Our target was a fibronectin type-III domain of human Brother of CDO: APDRPTISTASETSVYVTWIPRGNGGFPIQSFRVEYKKLKKVGDWILATSAIPPSRLSVEITGLEKGTSYKFRVRALNMLGESEPSAPSRPYVVSG

We started from this antibody Fv: VH: QVQLQQSGPRLVRPSQTLSLTCAISGDSITNRYVDWSWIRQSPSRGLEWLGRTDVYSRVTNEYAVSVKSRITVNPDTSRNQFTLQLNSVTPEDTALYYCARVLDDEDRNYFDYWGQGTLVTVSS VL: QSALTQPASVSGSPGQSITISCTGTSSDFGANELVTWYQQHPDKAPKVLLYYNRQRASGVSSRFSGSKSGNTASLTISGLQAEDQADYHCSSLLRNGQYVFGGGTKLTVL

Co-folded model of the target and the binder:
């Protein structure tokens, strides 16, 4: 699993998500995927983006609600499948 | 059961370095769902977060703006403990110091376990 | 720093409800920041009651409830009991990664 991602400001409705991969479990990483959840109540994780090339360790996640708190997590995929998710990011309020 | 046991001197002279240690039992300092903080409490300022280390993650430590030029938090994974060093102390640094664990998993973010507290007095 | 502001003290009689406020500036603690509440008995470390404005931590009585409107959060204790006499602190994790605490409220049960 990748390390806990860090979040930084991109726009009023988007953020940058940045992560560091850990080892690959013996097989090359093929892609990453990023999930998020709103922190208003307990709920399911929502897929934000997938098929992120293994050379990319950052992505802008768009379409977020201005002023809402979120957590993000990252998974790595290799030929054996999907890793456990990273530890979630800290709560982050999306704003400009 | 998670326990945080504090140790260190209770009296420190002005201009010296305050050093405290927090030993962890019942959990690993590398637990992926937690980070480790120092917090102090005084009558005039109440509770004041000082800084944290997130050992599982390889991100840089975060420190409170008010002390950031004087503070270091050092994890020691081999001893399952972490330390506070606060340089150049003044009597305004007199406080009850706590170490604490932040539970920051998929559903929660709060300080869930605290050390017993160490009252540190800074005076001549 | 722009601390979270709490009343220094509140009081109530057994069986009544009381509310403790926690107010910040809009630049540091606005409508969307999340508040955590801690209870602290004398000579003890704080203990979490509520997080994410109103979620009760495990084992916390339903007599404790929370809300937040704009830059003001509220902790309400219903059916007040003698053991509720304690200090109460609000806290938030800000966008810049800083944790901040309110000044604390001493609750007296008469």
């Amino acid at each position: 699993a990748p390390d806990r991602p860090t979040i930084s400001t991109a726009s009023e409705t988007s953020v940058y998500v940045t992560w560091i991969p850990r080892g690959n479990g013996g097989f090359p990483i093929q892609s990453f995927r990023v999930e998020y959840k709103k922190l208003k109540k307990v709920g399911d994780w929502i897929l934000a983006t997938s098929a992120i090339p293994p050379s990319r360790l950052s992505v802008e996640i768009t379409g977020l609600e201005k002023g809402t708190s979120y957590k993000f997590r990252v998974r790595a995929l290799n030929m054996l499948g999907e890793s456990e998710p990273s530890a979630p990011s800290r709560p982050y309020v999306v704003s400009g | 059961q998670v326990q945080l046991q504090q140790s260190g001197p209770r009296l420190v002279r002005p201009s010296q370095t305050l050093s405290l240690t927090c030993a962890i039992s019942g959990d690993s300092i590398t637990n992926r769902y937690v980070d480790w903080s120092w917090i102090r409490q005084s009558p005039s300022r109440g509770l004041e977060w000082l800084g944290r280390t997130d050992v599982y993650s390889r991100v840089t430590n975060e420190y409170a703006v008010s002390v950031k030029s004087r503070i270091t938090v050092n994890p020691d994974t081999s001893r399952n403990q972490f330390t506070l060093q606060l340089n150049s102390v003044t009597p305004e640094d007199t406080a009850l110091y706590y170490c604490a664990r932040v539970l920051d998993d998929e559903d929660r973010n709060y300080f869930d376990y605290w050390g017993q507290g160490t009252l540190v007095t800074v005076s001549s | 720093q722009s601390a979270l502001t709490q009343p220094a003290s509140v009081s109530g009689s057994p069986g009544q409800s009381i509310t403790i406020s926690c107010t910040g500036t809009s630049s540091d603690f606005g409508a969307n920041e999340l508040v955590t509440w801690y209870q602290q008995h004398p000579d003890k470390a704080p203990k979490v009651l509520l997080y994410y404005n109103r979620q009760r931590a495990s084992g916390v009585s339903s007599r404790f409830s929370g809300s937040k409107s704009g830059n003001t959060a509220s902790l309400t204790i219903s059916g007040l009991q003698a053991e509720d006499q304690a200090d109460y602190h609000c806290s938030s994790l800000l966008r810049n990664g800083q944790y901040v605490f309110g000044g604390g409220t001493k609750l007296t049960v008469l």

The site spanned strands and loops of the target, including Asp3 and Arg4 near its beginning, Lys37, Lys40, Trp45 and Lys71 further along, and the stretch from Pro85 to Gly96. Numbering runs sequentially along each chain, without an antibody scheme. Every structure and binding effect here was computed rather than measured. Each candidate was compared with the parent sequence, meaning the best design up to that point.

## Candidate 1

Following heavy serine 57 to tryptophan and heavy aspartate 105 to glutamate, the complex was predicted to be less stable. These substitutions added bulk to CDR-H2 and lengthened an acid in CDR-H3. Neither candidate nor parent could be placed reliably on the target, so contacts offered no explanation.

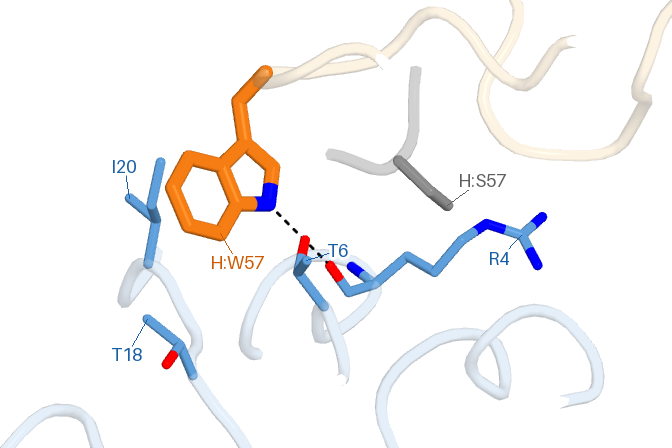
Heavy serine 57 to tryptophan near target Arg4 and Ile20, with the parent overlaid on the new pose, the old side chain gray, the new orange and the target blue. These views use one predicted model apiece and draw its polar contacts as dashes; the description keeps to bonds found in a majority of the models.

## Candidate 2

Heavy arginine 32 to glutamine modified CDR-H1, and predicted affinity fell. The side chain stayed polar but lost its charge. That charge may have mattered, though the binding geometry was too uncertain to say.

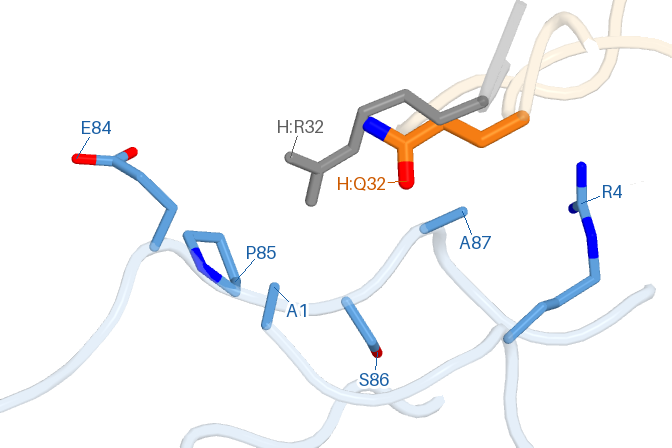
Heavy arginine 32 to glutamine, near target Arg4, Glu84 and Pro85.

## Candidate 3

For light arginine 95 to proline, the computed verdict was detrimental. Proline removed a charge from CDR-L3 and constrained its backbone, but without a dependable pose we could blame neither effect.

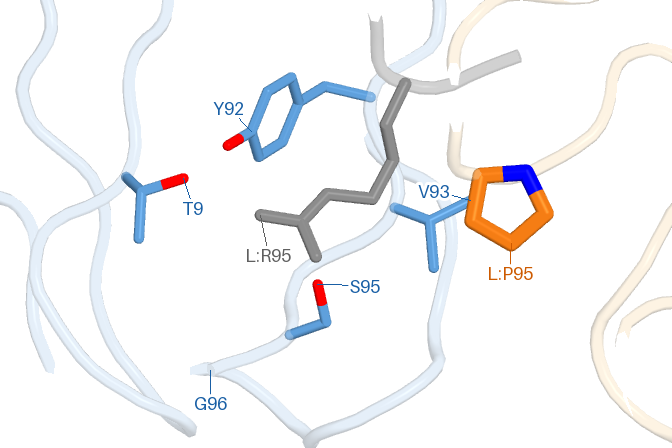
Light arginine 95 to proline, near target Thr9, Tyr92 and Val93.

## Candidate 4

The mutant combining heavy aspartate 105 to isoleucine with light leucine 34 to isoleucine was predicted to be affinity-reducing. CDR-H3 traded an acid for a hydrocarbon, while a branch moved closer to the backbone in CDR-L1. The pose remained unsettled, and the two effects could not be separated.

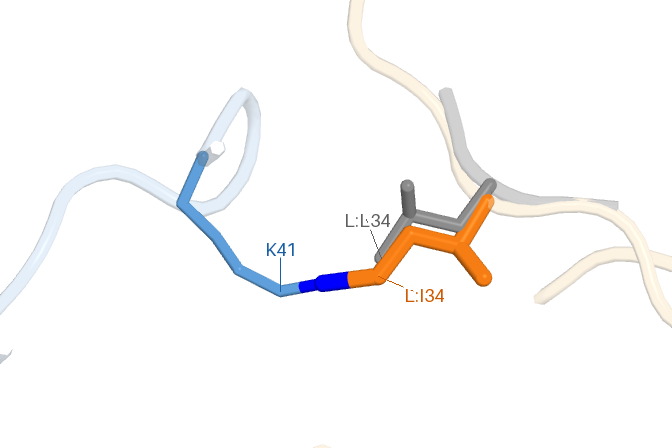
Light leucine 34 to isoleucine near target Lys41, with the parent overlaid on the new pose.

## Candidate 5

Heavy aspartate 54 to glycine, within CDR-H2, had a roughly neutral influence on modelled binding. An entire acidic side chain disappeared at little apparent cost, although neither version had a trustworthy pose. The parent sequence stayed.

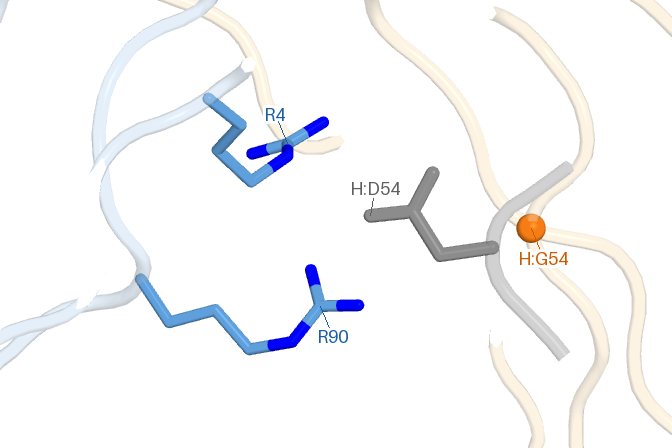
Heavy aspartate 54 to glycine, near target Arg4 and Arg90.

## Candidate 6

With heavy arginine 32 to threonine, the binder was expected to grip less tightly. Again we had no reliable contacts, but two neutral replacements now suggested a preference for length or positive charge here.

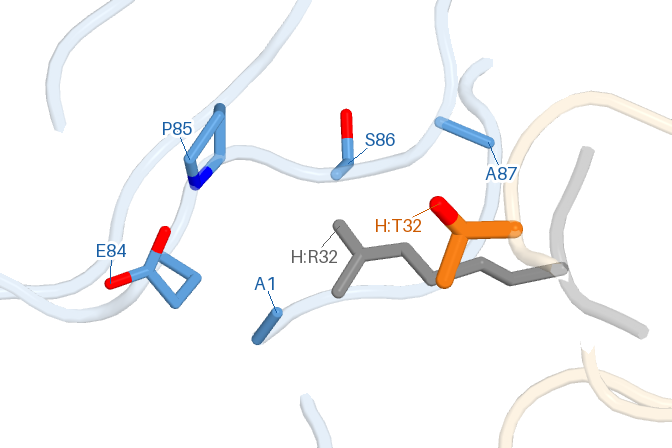
Heavy arginine 32 to threonine, near target Glu84 through Ala87.

## Candidate 7

After heavy serine 57 to arginine, the modelled complex was less stable. Like tryptophan earlier, arginine was much larger than serine. Crowding was possible, but the uncertain pose could not confirm it, and the starting design remained the parent sequence.

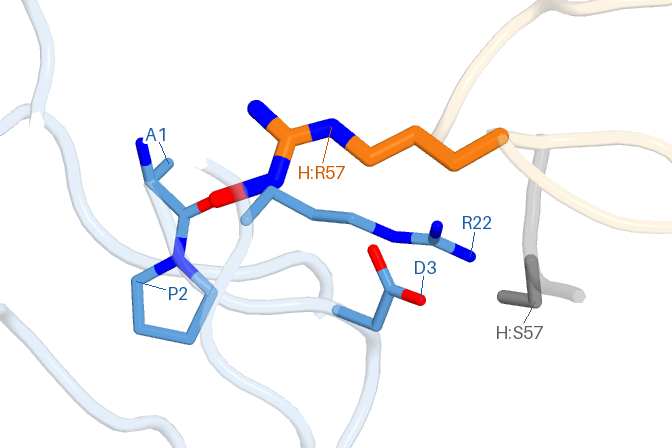
Heavy serine 57 to arginine near target Asp3 and Arg22, with the parent overlaid on the new pose.

## Candidate 8

Heavy aspartate 104 to asparagine and heavy glutamate 106 to aspartate modified CDR-H3, and predicted affinity rose sharply. Now we had a credible pose. Heavy Asn104 hydrogen-bonded to target Lys71 and the backbone of Pro88 and Ser89, and rested against Arg90. Heavy Asp106 lay against target Trp45 and hydrogen-bonded to it.

Unlike aspartate, asparagine can donate hydrogen bonds to backbone carbonyls, which may explain why an amide suited such basic surroundings. Neither substitution was tested alone, however, and both entered the parent sequence.

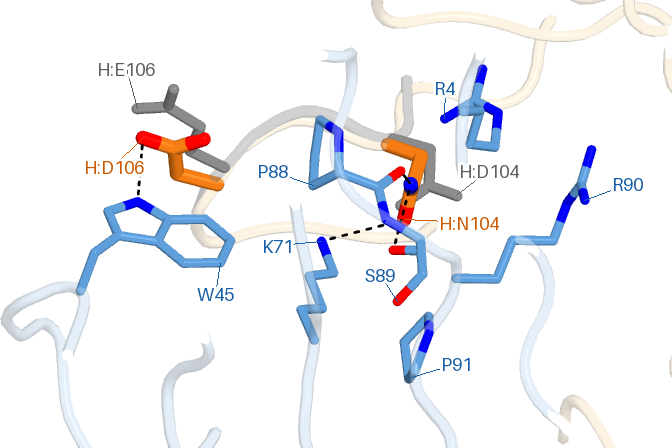
Heavy aspartate 104 to asparagine and glutamate 106 to aspartate, among target Trp45, Lys71 and Pro88 through Pro91.

## Candidate 9

The prediction for light arginine 95 to leucine came back detrimental. Arginine had hydrogen-bonded to target Thr9 and Ser95 while lying against Tyr92 and Val93. Leucine, whose side chain cannot form such bonds, kept only Tyr92. Those losses may have contributed, though CDR-H2 contacts also shifted.

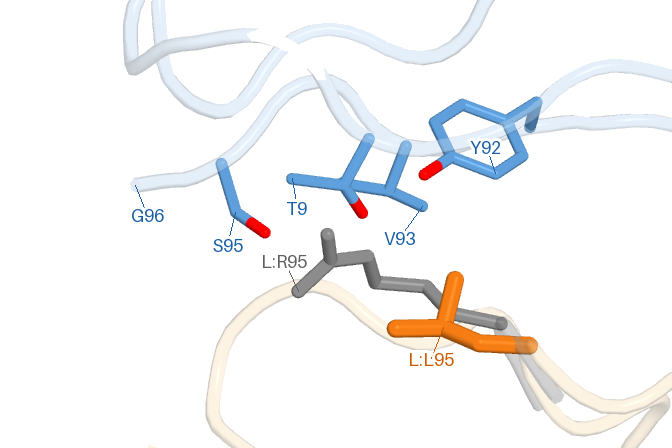
Light arginine 95 to leucine, near target Thr9, Tyr92 and Ser95.

## Candidate 10

Computation classed heavy aspartate 35 to lysine as strongly affinity-reducing. This CDR-H1 aspartate had formed a salt bridge with target Arg90. Reversing the charge presumably turned attraction into repulsion, and the binder no longer settled convincingly.

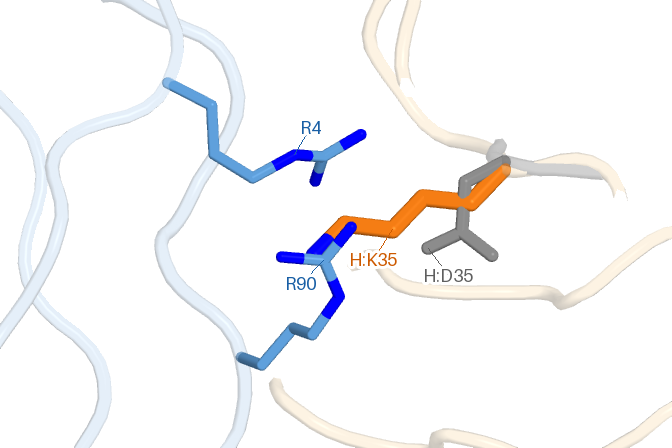
Heavy aspartate 35 to lysine, overlaid on the parent's pose near target Arg4 and Arg90.

## Candidate 11

Light glutamate 33 to phenylalanine, within CDR-L1, had little influence on predicted binding. Glutamate had leaned on target Val93, whereas the ring only grazed Gly67. Elsewhere, heavy Tyr56 gained a hydrogen bond to target Arg22, while heavy Ser57 and light Arg95 each lost one. Gains and losses perhaps balanced, and the parent sequence stayed.

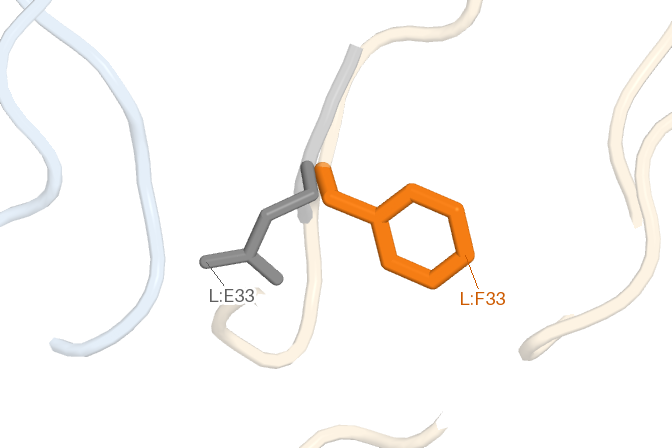
Light glutamate 33 to phenylalanine, with the parent overlaid on the new pose and no target residue close enough to draw.

## Candidate 12

Carrying light asparagine 32 to aspartate, the binder was predicted to grip far less tightly. This CDR-L1 asparagine had sat against target Gly67, and with aspartate the pose became unreliable. Since the two side chains are similar in shape, the added charge was the likelier cause.

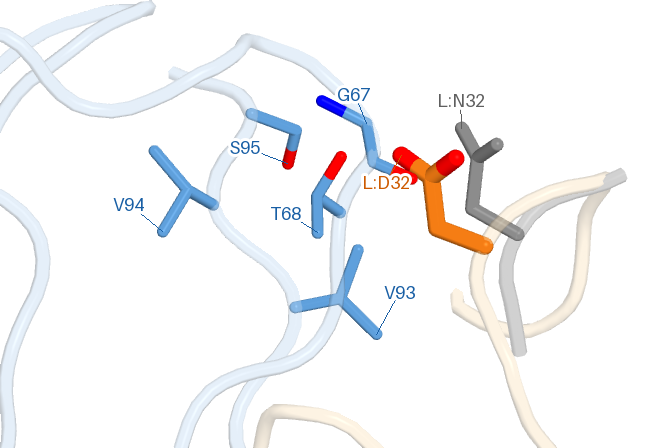
Light asparagine 32 to aspartate, overlaid on the parent's pose near target Gly67 and Val93.

## Candidate 13

Following heavy arginine 32 to lysine, the computed complex was more stable. Lysine kept the hydrogen bond to the backbone of target Pro85 and nestled against Ser86 and Ala87, although a backbone bond to Arg4 disappeared and CDR-H2 contacts rearranged. A slimmer tip that retained positive charge apparently suited this target loop, consistent with the glutamine and threonine results. Lysine joined the parent sequence.

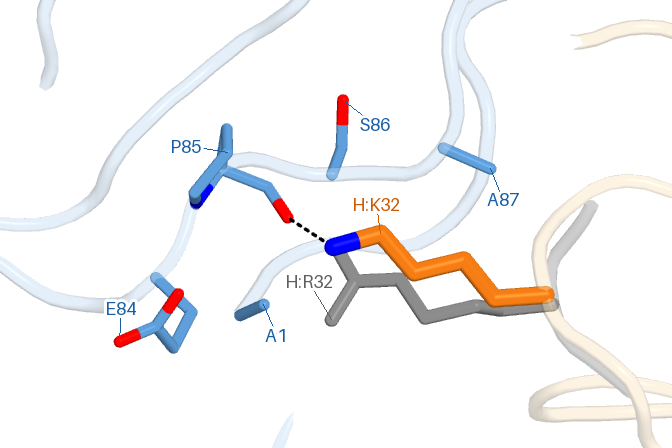
Heavy arginine 32 to lysine, near target Glu84 through Ala87.

## Candidate 14

Heavy threonine 60 to isoleucine and light asparagine 32 to aspartate changed both chains, and predicted affinity fell steeply. Heavy position 60, in CDR-H2, made no lasting contact either way. Light position 32 kept target Gly67 but lost Val93, and hydrogen bonds to target Asp3 and Thr9 vanished elsewhere. Its earlier solo result made aspartate the main suspect.

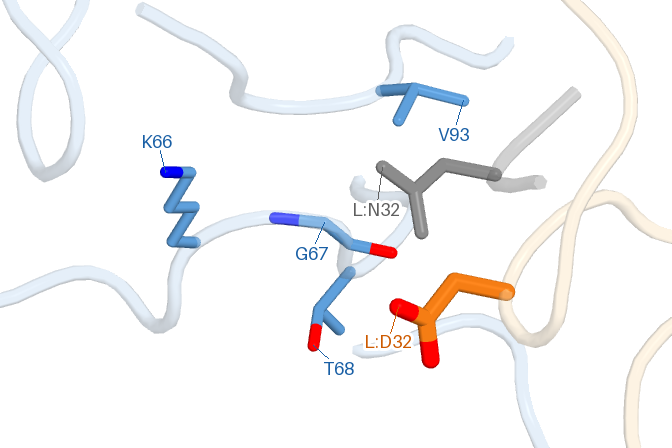
Light asparagine 32 to aspartate, near target Lys66, Gly67 and Val93.

## Candidate 15

For light asparagine 32 to tyrosine together with light arginine 95 to proline, the computed verdict was inconsequential. Tyrosine found no steady partner, while proline gave up the bonds to target Thr9 and Ser95 and merely brushed Tyr92. The contacts did not explain this tolerance, especially as proline alone had hurt the starting design. Neither substitution was kept.

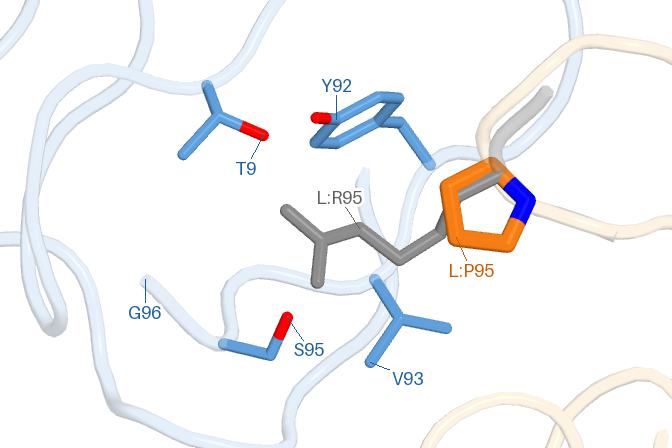
Light arginine 95 to proline, near target Thr9, Tyr92 and Ser95.

## Candidate 16

Light asparagine 53 to aspartate, within CDR-L2, was predicted to favor binding. Asparagine had made no consistent contact, but aspartate formed a salt bridge with target Lys40, and light Leu34 and Tyr52 also closed against that lysine. The chemical change that had hurt at light position 32 probably helped here because it met a complementary charge. It entered the parent sequence.

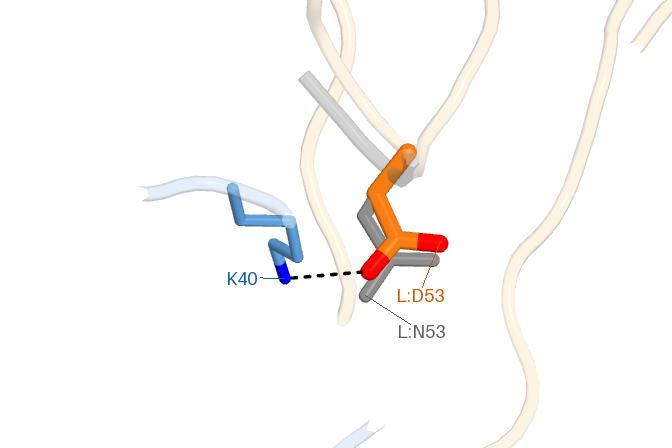
Light asparagine 53 to aspartate, near target Lys40.

## Candidate 17

The heavy aspartate 106 to isoleucine mutant was modelled as strongly affinity-reducing. Isoleucine touched target Trp45 and Lys37 but could not keep the hydrogen bond to Trp45, and heavy Lys32 lost touch with target Ser86. Hydrophobic contact seemed a poor exchange for a short acid in this basic neighborhood.

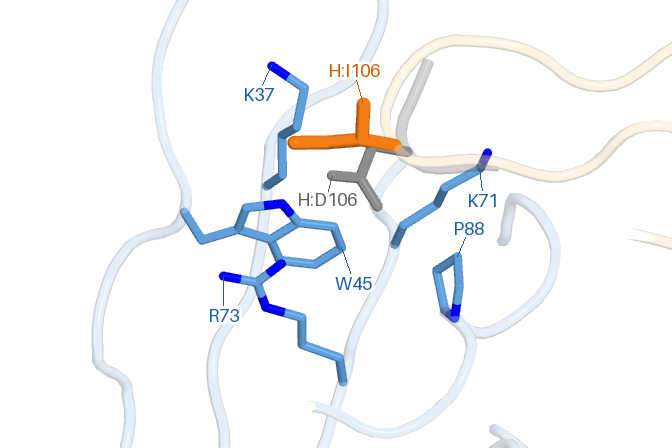
Heavy aspartate 106 to isoleucine, among target Lys37, Trp45, Lys71 and Arg73.

## Candidate 18

With light leucine 34 to arginine, the binder was expected to grip much less tightly. Leucine had rested against target Lys40 and Ser69, whereas arginine left the pose unresolved. A larger, positive side chain beside that lysine plausibly brought crowding and repulsion, and it was not kept.

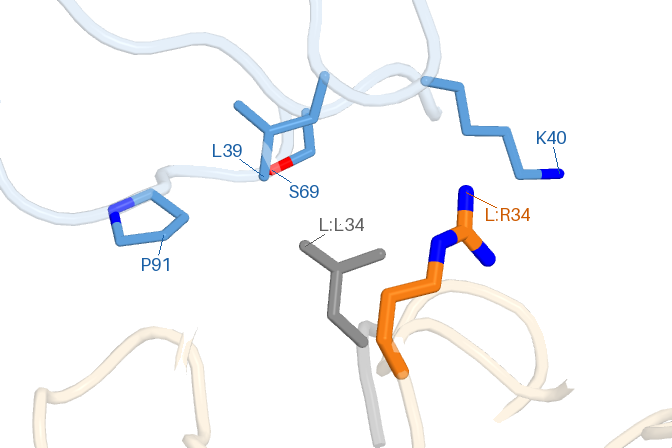
Light leucine 34 to arginine, overlaid on the parent's pose near target Leu39, Lys40 and Ser69.

## What the target wanted

The best design was candidate 16, predicted to bind far better than the start. It carried heavy Lys32, Asn104 and Asp106, together with light Asp53.

Here is its sequence: VH: QVQLQQSGPRLVRPSQTLSLTCAISGDSITNKYVDWSWIRQSPSRGLEWLGRTDVYSRVTNEYAVSVKSRITVNPDTSRNQFTLQLNSVTPEDTALYYCARVLNDDDRNYFDYWGQGTLVTVSS VL: QSALTQPASVSGSPGQSITISCTGTSSDFGANELVTWYQQHPDKAPKVLLYYDRQRASGVSSRFSGSKSGNTASLTISGLQAEDQADYHCSSLLRNGQYVFGGGTKLTVL

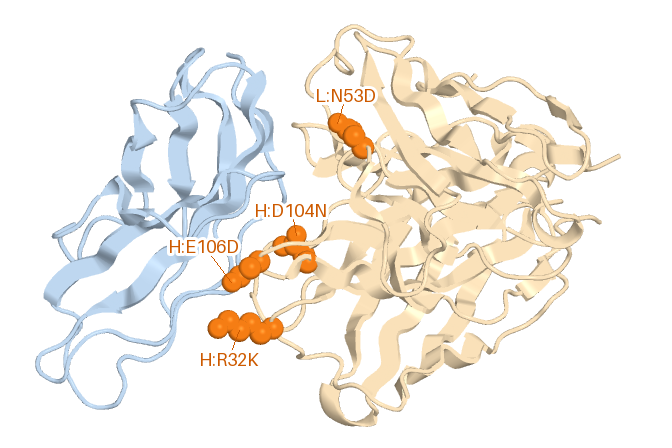
The whole final complex, with the target pale blue, the binder pale orange and side chains that differ from the start as orange spheres.

So what should we take away? The predictions favored well-placed acids against a largely basic surface. Heavy Asp35 met target Arg90, and light Asp53 met target Lys40. Heavy Asp107 paired with target Lys37 but was never varied. Heavy Asp54 bridged target Arg4 and Arg90, although removing it from the starting design had changed little.

Around those charges, the models favored an amide at heavy 104 for the target's backbone together with a short acid at heavy 106 for its Trp45. They preferred lysine at heavy 32 along the target's Pro85 loop, and nonpolar leucine at light 34 beside its Lys40. Arginine at light 95 beat both single replacements, though one double substitution did without it.

They disfavored positive charge at heavy 35 or light 34, aspartate at light 32, isoleucine at heavy 106 and, less certainly, bulk at heavy 57. Even on this basic site, an added acid was predicted to help only where it found a partner.